# Nanobody design against a Lysobacter DUF7336 domain-containing protein

Target, a DUF7336 domain-containing protein from Lysobacter: MSKVFILHHLHVVPGGDEDVKLLGVYNSDSRAREAVARFNKQLGFRDLPGIVAPGSETVEGFHITEYELDEDVQGWADGYVSG

Starting nanobody, numbered sequentially along the chain: QVQLVESGGGSVQAGGSLRLSCAASGNISSFRQVGWFRQAPGKEREGVAALYLGIGAPYYADSVKGRFTVSLDNAKNTVYLQMNSLKPEDTALYYCAAASKSRKGLIFKASAVDYWGQGTQVTVSA

A model of the two together, with the target as the first chain:
């Protein structure tokens, strides 16, 4: 099965809201990490340069999320917007 | 105050599976993160799995990666932990945990948690 790696950058703004940017979709973890290195040369991104992992102090920074191509993501019962 | 109530704990043999549930009294999608901790006797409480709700990103402790899956059912206001290929070292009291949107810390540190459940026991026999 084919895997894809989605790269987001997340910034928690004052008041607790999120600024989330989709930066790219890659065919491997290493390709996503190469993209992180490119984005880290840009203003706004380099202020929160880390790739978030279990040892991280913050949720802010880059998130690399793995998905199976052509597969639905589990855990959603319906299409309602909660809340 | 938000209440978190765990269920699904029990005893299984090594190699078995269990599914833990955590029902929330409030709207669970209003949190930034939800997840699971565990504490074995004589050990520190450790983060097991976390789900960052904004982008649906799961994070796992190395010791459970590939065996455990955290997920959310918004309609039932419930967080799950599917535990496969259980080992005796997984024996612990498992806690549901949540952090509000005011928190920036990843909930693998207990200090980043706003709400705790009471825990459900998982016992894995050899």
């Amino acid at each position: 099965m084919s895997k894809v790696f989605i790269l987001h950058h997340l910034h928690v703004v004052p008041g607790g809201d999120e600024d989330v940017k989709l930066l790219g979709v890659y065919n491997s973890d290493s390709r996503a990490r190469e993209a992180v290195a490119r984005f880290n040369k840009q203003l706004g991104f380099r202020d929160l340069p880390g790739i978030v992992a279990p040892g991280s102090e913050t949720v802010e920074g880059f998130h690399i999320t793995e998905y199976e191509l052509d597969e639905d993501v589990q855990g959603w019962a319906d299409g309602y917007v909660s809340g | 105050q938000v209440q978190l109530v765990e269920s699904g704990g029990g005893s299984v043999q090594a190699g078995g599976s269990l599914r833990l549930s955590c029902a929330a009294s409030g709207n669970i999608s209003s949190f930034r993160q939800v997840g699971w901790f565990r504490q074995a006797p004589g050990k520190e409480r450790e983060g097991v799995a976390a789900l960052y709700l904004g982008i649906g990103a799961p994070y796992y402790a190395d010791s459970v990666k590939g065996r455990f899956t955290v997920s959310l059912d918004n309609a039932k206001n419930t967080v799950y932990l599917q535990m496969n290929s259980l080992k005796p070292e997984d024996t612990a009291l498992y806690y549901c945990a949540a952090a509000s949107k005011s928190r920036k810390g990843l909930i693998f540190k207990a200090s980043a948690v706003d709400y705790w459940g009471q825990g459900t026991q998982v016992t894995v026999s050899a």

All structures here were computed, and every binding outcome is a prediction drawn from a modeled interface, not a measurement.

## CDR3, CDR2 and the target loop around E57

K109E, in the nanobody's CDR3, was predicted to be neutral. K109 had lain against target E57 and formed a salt bridge with it, whereas the glutamate only grazed target G55, and binder L106 lost contact with target P54. Since even a charge reversal was tolerated, that bridge probably contributed little. The starting design remained the incumbent.

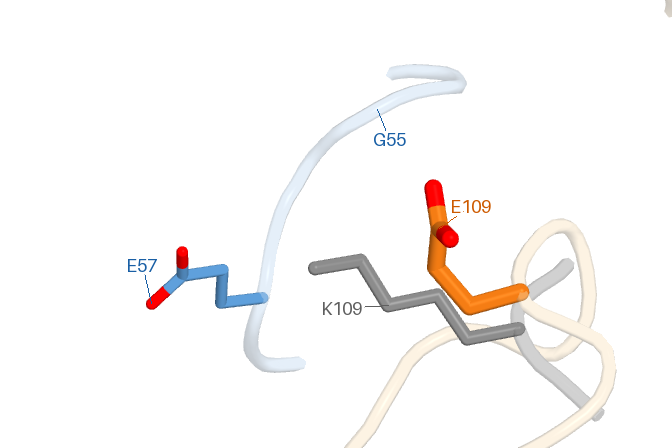
K109E near target G55 and E57, with the old side chain in gray, the new one in orange and target residues in blue. The close-ups each come from a single predicted structure, whose polar contacts are dashed; the text follows the consensus of the predictions, so the two can differ.

G56Y/K104L/G105W was predicted to weaken binding and was dropped. In CDR3, K104 had packed on target V12, paired its charge with E60 and made backbone hydrogen bonds to T58 and V59. The two binder glycines had only brushed the target. The candidate could not be placed with confidence, so the lost charge and the added bulk were both possible causes.

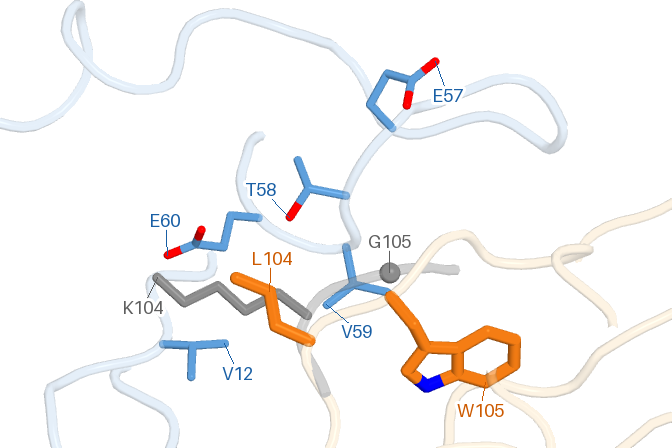
K104L and G105W with target V12, E57, T58, V59 and E60.

With Y52R, in CDR2, predicted binding was unchanged. The tyrosine had rested on target L10, E18 and V59 and hydrogen-bonded to E18. The arginine instead lay against target H63 and hydrogen-bonded to it. One set of contacts apparently compensated for the other, and the incumbent stayed.

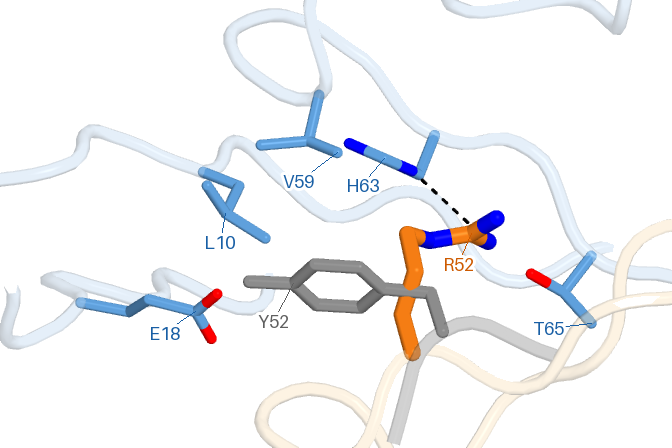
Y52R with target L10, E18, V59, H63 and T65.

The CDR3 candidate L106R/F108M/K109F came out behind in the prediction and was set aside. L106 had covered target P54 and V59, F108 had met P54, and K109 had paired with E57. No reliable pose emerged. Putting a charge against a nonpolar patch may have been costly, but the three changes could not be separated.

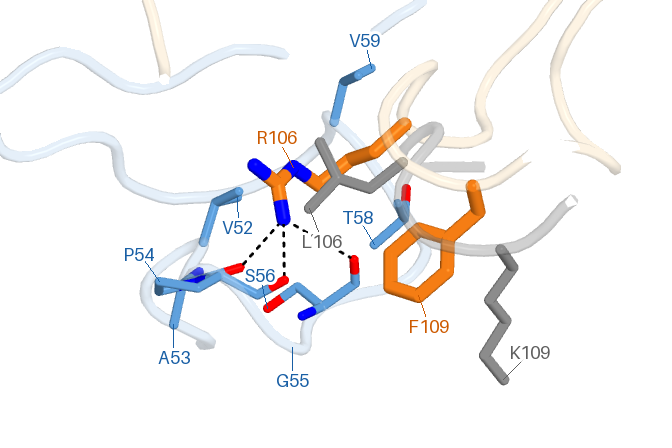
L106R and K109F beside target V52 to S56, T58 and V59.

## CDR1 and the tip of CDR2

N27K/I55V/G56M was predicted to leave binding about the same and was not kept. In CDR1, N27 had skimmed the target's C-terminus, and the lysine found no steady partner. V55 preserved the isoleucine's packing on target H8 and H63 and added a backbone hydrogen bond to Y67, while M56 only grazed T65 and Y67. Binder Y52 also reached target H63. A smaller branched, nonpolar residue thus seemed adequate at position 55.

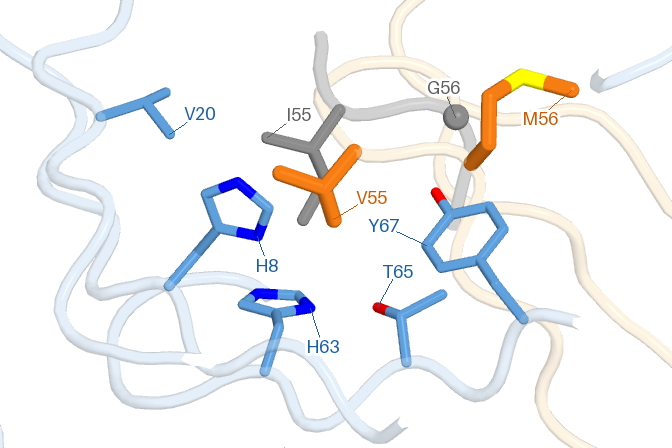
I55V and G56M with target H8, V20, H63, T65 and Y67.

R32K, also in CDR1, was neutral in the prediction. The arginine had packed on target V12 and E18, with a salt bridge to E18 and a hydrogen bond to the G16 backbone. The lysine hardly reached E18, and binder K104 lost its V12 contact and backbone hydrogen bonds. New contacts from binder S102 to target E18 and binder L106 to target A53 may have offset these losses. R32 was retained.

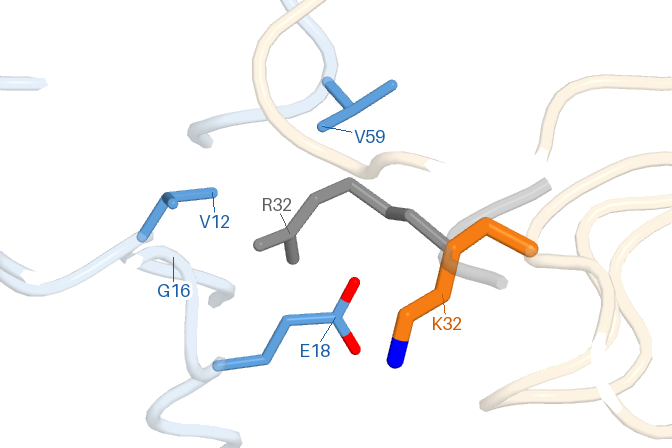
R32K with target V12, G16, E18 and V59.

G56N was predicted to strengthen binding and became the incumbent. The glycine had glanced off target Y67, and the asparagine made similarly faint contact with T65, Y67 and V73. These contacts did not explain the gain. Asparagine readily adopts turn conformations otherwise typical of glycine, so an effect on the shape of CDR2 was one possibility.

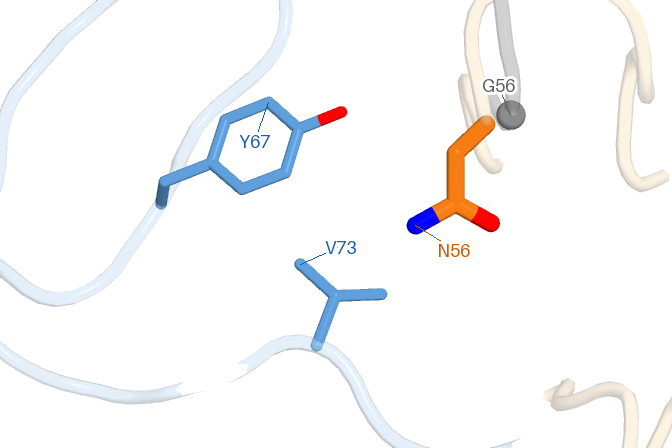
G56N beside target Y67 and V73.

For R32Y/N56V/K104Q, predicted binding was sharply reduced, and the candidate was discarded. It gave up the R32 salt bridge to target E18, the newly adopted asparagine, and the lysine that had lain on target V12. Its pose was too uncertain to interpret. Removing two positive charges facing an acidic surface was a plausible cause, though unproven.

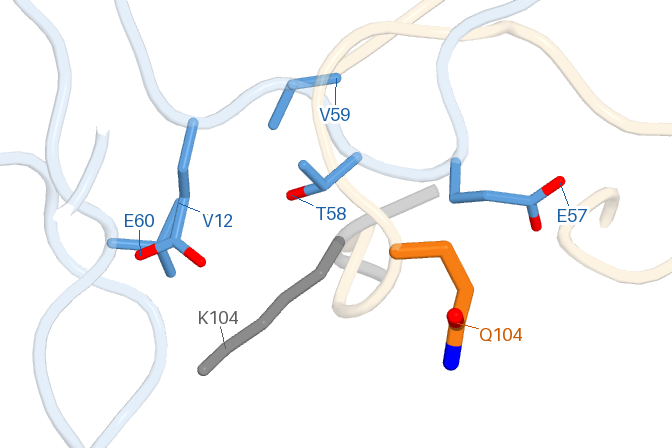
K104Q, laid onto the earlier design's pose, with target V12, E57, T58, V59 and E60.

## The binder surface facing target V59 and H63

Y52N made no appreciable difference to predicted binding and was not adopted. The short amide barely reached target L10, E18 and V59, where the tyrosine had packed, and the hydrogen bond to E18 disappeared. Binder Q33 took over contact with target V59 from L106, and binder I55 gained V20 while losing its backbone bond to Y67. The aromatic ring appeared dispensable, perhaps because its neighbors could adjust.

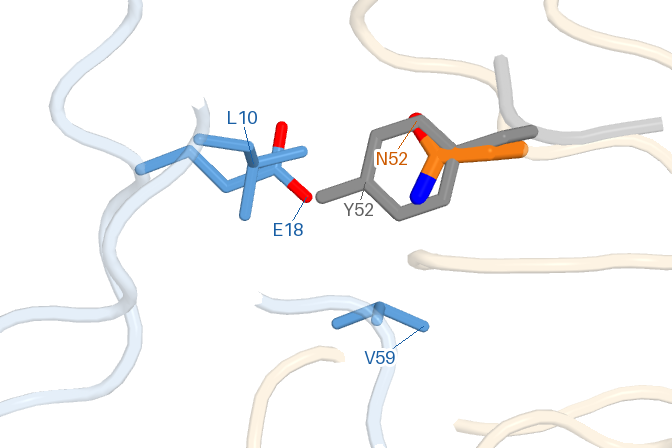
Y52N with target L10, E18 and V59.

Y59N/G105L/F108Y was predicted to be strongly deleterious, so the incumbent stood. Binder Y59 had spanned target V52, A53, P54 and H63 and hydrogen-bonded to H63. G105 had lightly touched the target's E57 loop, and F108 had rested on P54. The model gave no trustworthy arrangement. Losing the broad Y59 ring was a reasonable suspect, but that change was not tested alone.

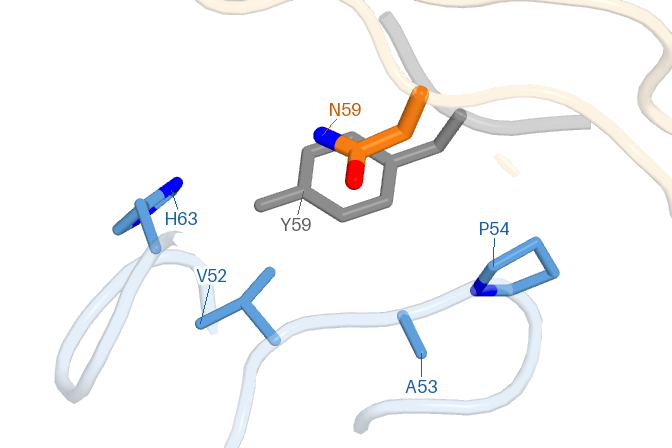
Y59N with target V52, A53, P54 and H63.

Y52R/N56V/F108I came out far behind in the prediction and was rejected. The changes replaced the tyrosine over target L10, E18 and V59, the asparagine near Y67 and the ring on P54, and no dependable pose remained. Y52R had been neutral in the starting design, which cast some suspicion on the two beta-branched replacements without implicating either one.

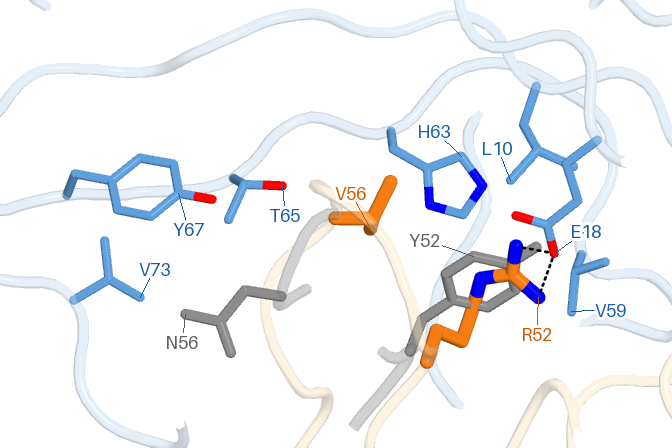
Y52R and N56V with target L10, E18, V59, H63, T65, Y67 and V73.

R103K left predicted binding unchanged and was not carried forward. Neither side chain at this CDR3 position held a steady contact with the target, so exchanging one positive residue for another had little to act on.

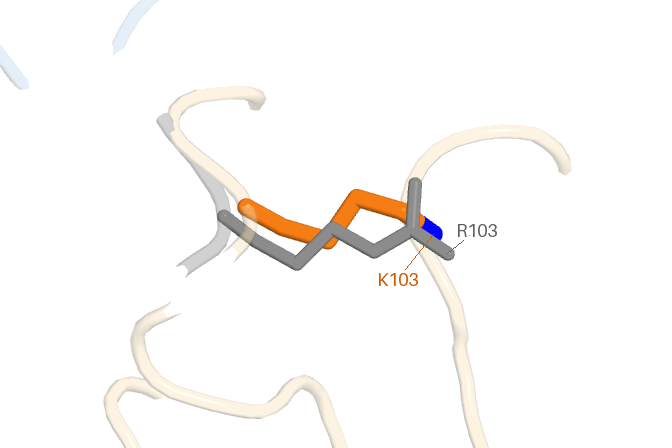
R103K, with no target residue close enough to be drawn.

## CDR2 and the target strands around E18

G54R was predicted to improve binding and became the new incumbent. The glycine had scarcely touched target E18. The arginine packed on E18 and V20, formed a salt bridge with E18 and hydrogen-bonded to its backbone, although binder R32 stopped packing on that residue. Arginine probably suited the site because its aliphatic stem could cover a valine while its charged tip met a carboxylate.

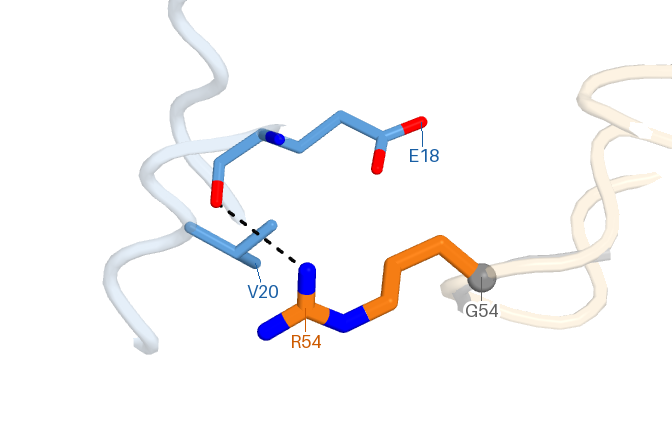
G54R with target E18 and V20.

I55Q was predicted to impair binding severely and was dropped. The isoleucine had packed on target H8 and H63, with a backbone hydrogen bond to Y67, and the glutamine variant had no convincing pose. As this was a single change, the loss belonged to position 55. Together with the earlier tolerance of valine, it suggested a need for a compact, nonpolar side chain against the histidine rings.

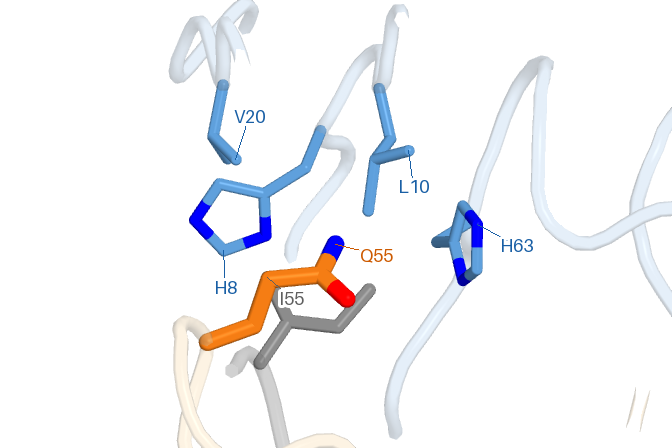
I55Q with target H8, L10, V20 and H63.

R54W/I55Y/N56W was also predicted to weaken binding greatly, and the incumbent was kept. Three consecutive aromatics replaced the arginine on target E18 and V20, the isoleucine on H8 and H63, and the asparagine near Y67. The binder could no longer be positioned reliably. Crowding at the CDR2 tip was plausible, as was the loss of any of the original side chains.

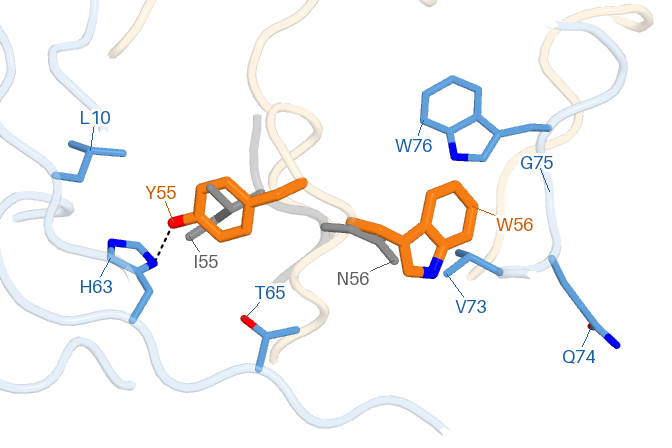
I55Y and N56W with target L10, H63, T65 and V73 to W76.

Y52R, now made alongside R54, was predicted to be deleterious and was not kept. R52 packed on target V59 and H63, giving up the tyrosine's contacts with L10 and E18. Binder R54 lost its salt bridge and hydrogen bond to E18, and binder L106 shifted from target V59 to S56. Added packing by binder R32 and I55 apparently did not compensate. The same change had been neutral in the starting design, so the two nearby arginines may have interfered with each other.

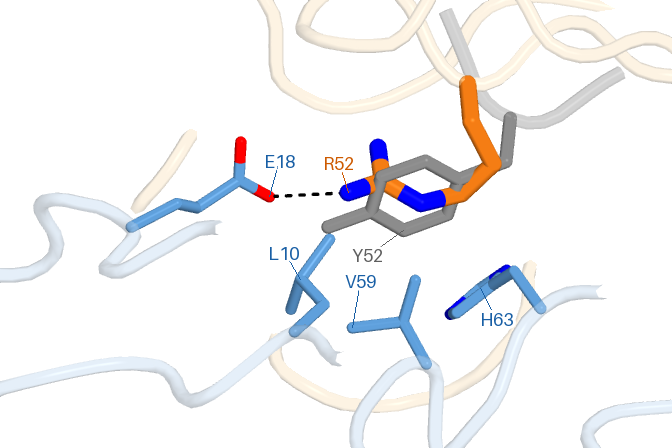
Y52R with target L10, E18, V59 and H63.

## The CDR loops around target P54, E57 and V59

L106F was predicted to be neutral, leaving the incumbent in place. The leucine had covered target P54 and V59. The phenylalanine extended this to V52, A53 and S56 and added a backbone hydrogen bond with E57. Binder R32 and Q33 gained packing, while binder Y59 lost target A53. The wider footprint brought no predicted benefit, suggesting that leucine already supplied the useful nonpolar contact.

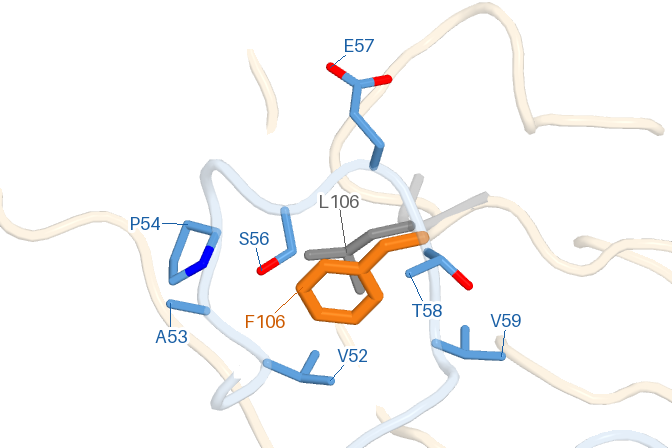
L106F with target V52, A53, P54, S56, E57, T58 and V59.

With G105L, predicted binding was again unchanged, and the glycine stayed. Its faint contacts with target E57, T58 and V59 gave way to leucine packing on E57. The position evidently had room for a side chain, but a hydrocarbon offered little to a carboxylate.

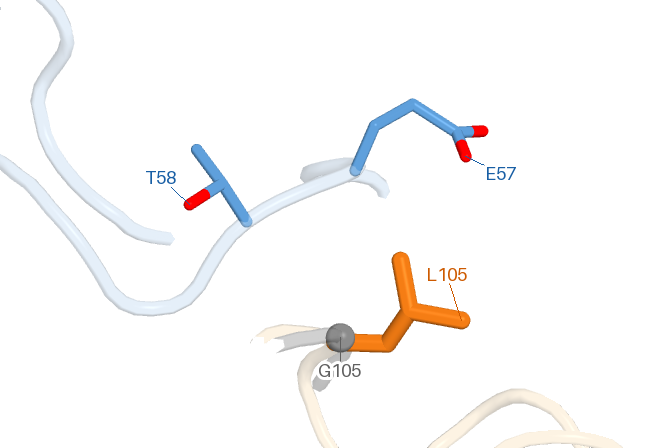
G105L with target E57 and T58.

Y52I/G105R/F108M came out far ahead in the prediction and became the incumbent. I52 kept only the tyrosine's packing on target V59, R105 formed a salt bridge with E57 that glycine could not, and M108 took the phenylalanine's place on P54. Binder R32, Q33 and I55 gained packing on target E18, V59 and L10, respectively. The R54 and K109 salt bridges were lost, as was the I55 backbone bond to target Y67. A better-placed charge opposite E57 and closer nonpolar packing may both have helped, but no single change could be credited.

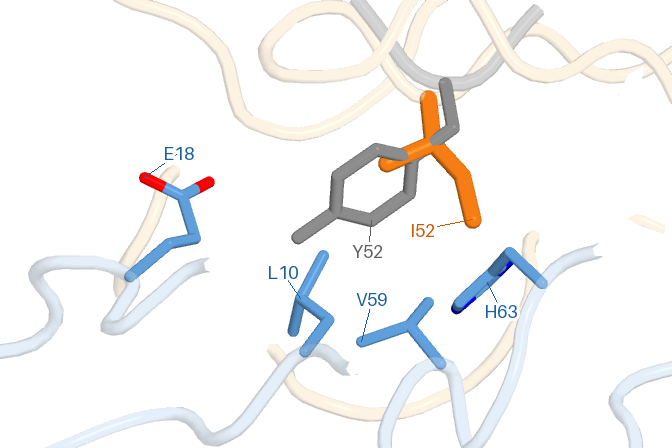
Y52I with target L10, E18, V59 and H63.

## What the target favors

That candidate was the best overall. It carried Y52I/G54R/N56 in CDR2, the asparagine coming from G56N, and G105R/F108M in CDR3. It had a confidently modeled interface and was predicted to bind far better than the start.

Final nanobody: QVQLVESGGGSVQAGGSLRLSCAASGNISSFRQVGWFRQAPGKEREGVAALILRINAPYYADSVKGRFTVSLDNAKNTVYLQMNSLKPEDTALYYCAAASKSRKRLIMKASAVDYWGQGTQVTVSA

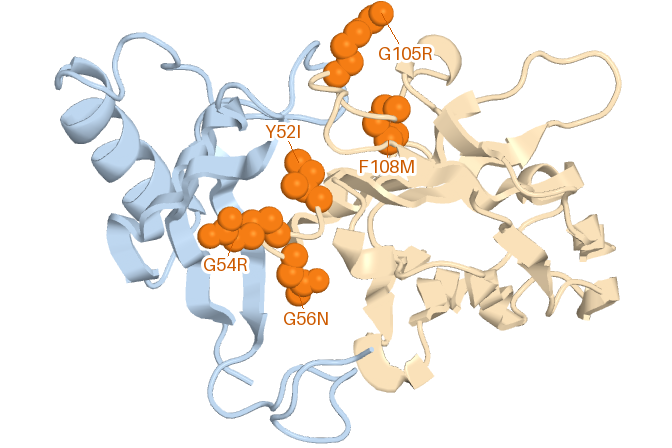
The whole final complex, with the target in pale blue, the binder in pale orange and side chains that differ from the start as orange spheres.

The predictions favored a nonpolar center ringed by positive charge. Binder I55 was the most clearly sensitive position, ending up against target H8, L10, V20 and H63 and calling for a compact, branched hydrophobe. Binder I52, L106 and M108 covered target V59 and P54, while the Y59 ring spanned target V52 to P54 and H63. Framework N74 and A75 added backbone hydrogen bonds to target G75.

Around this center, binder R32 and K101 paired with target E18, K104 with E60, and R105 with E57, although not every salt bridge mattered equally and K109 was expendable. Single changes supported asparagine at binder position 56 and arginine at 54, the latter packing on target E18 and V20 even without its salt bridge.

The predictions argued against glutamine at binder position 55 and against arginine at 52 alongside R54. Less certainly, because the evidence came from combined changes, they disfavored large aromatics or a valine at 56 in the CDR2 tip, shrinking Y59, charging position 106 and removing the K104 charge. Extra nonpolar bulk at 105 or 106 alone brought no predicted gain.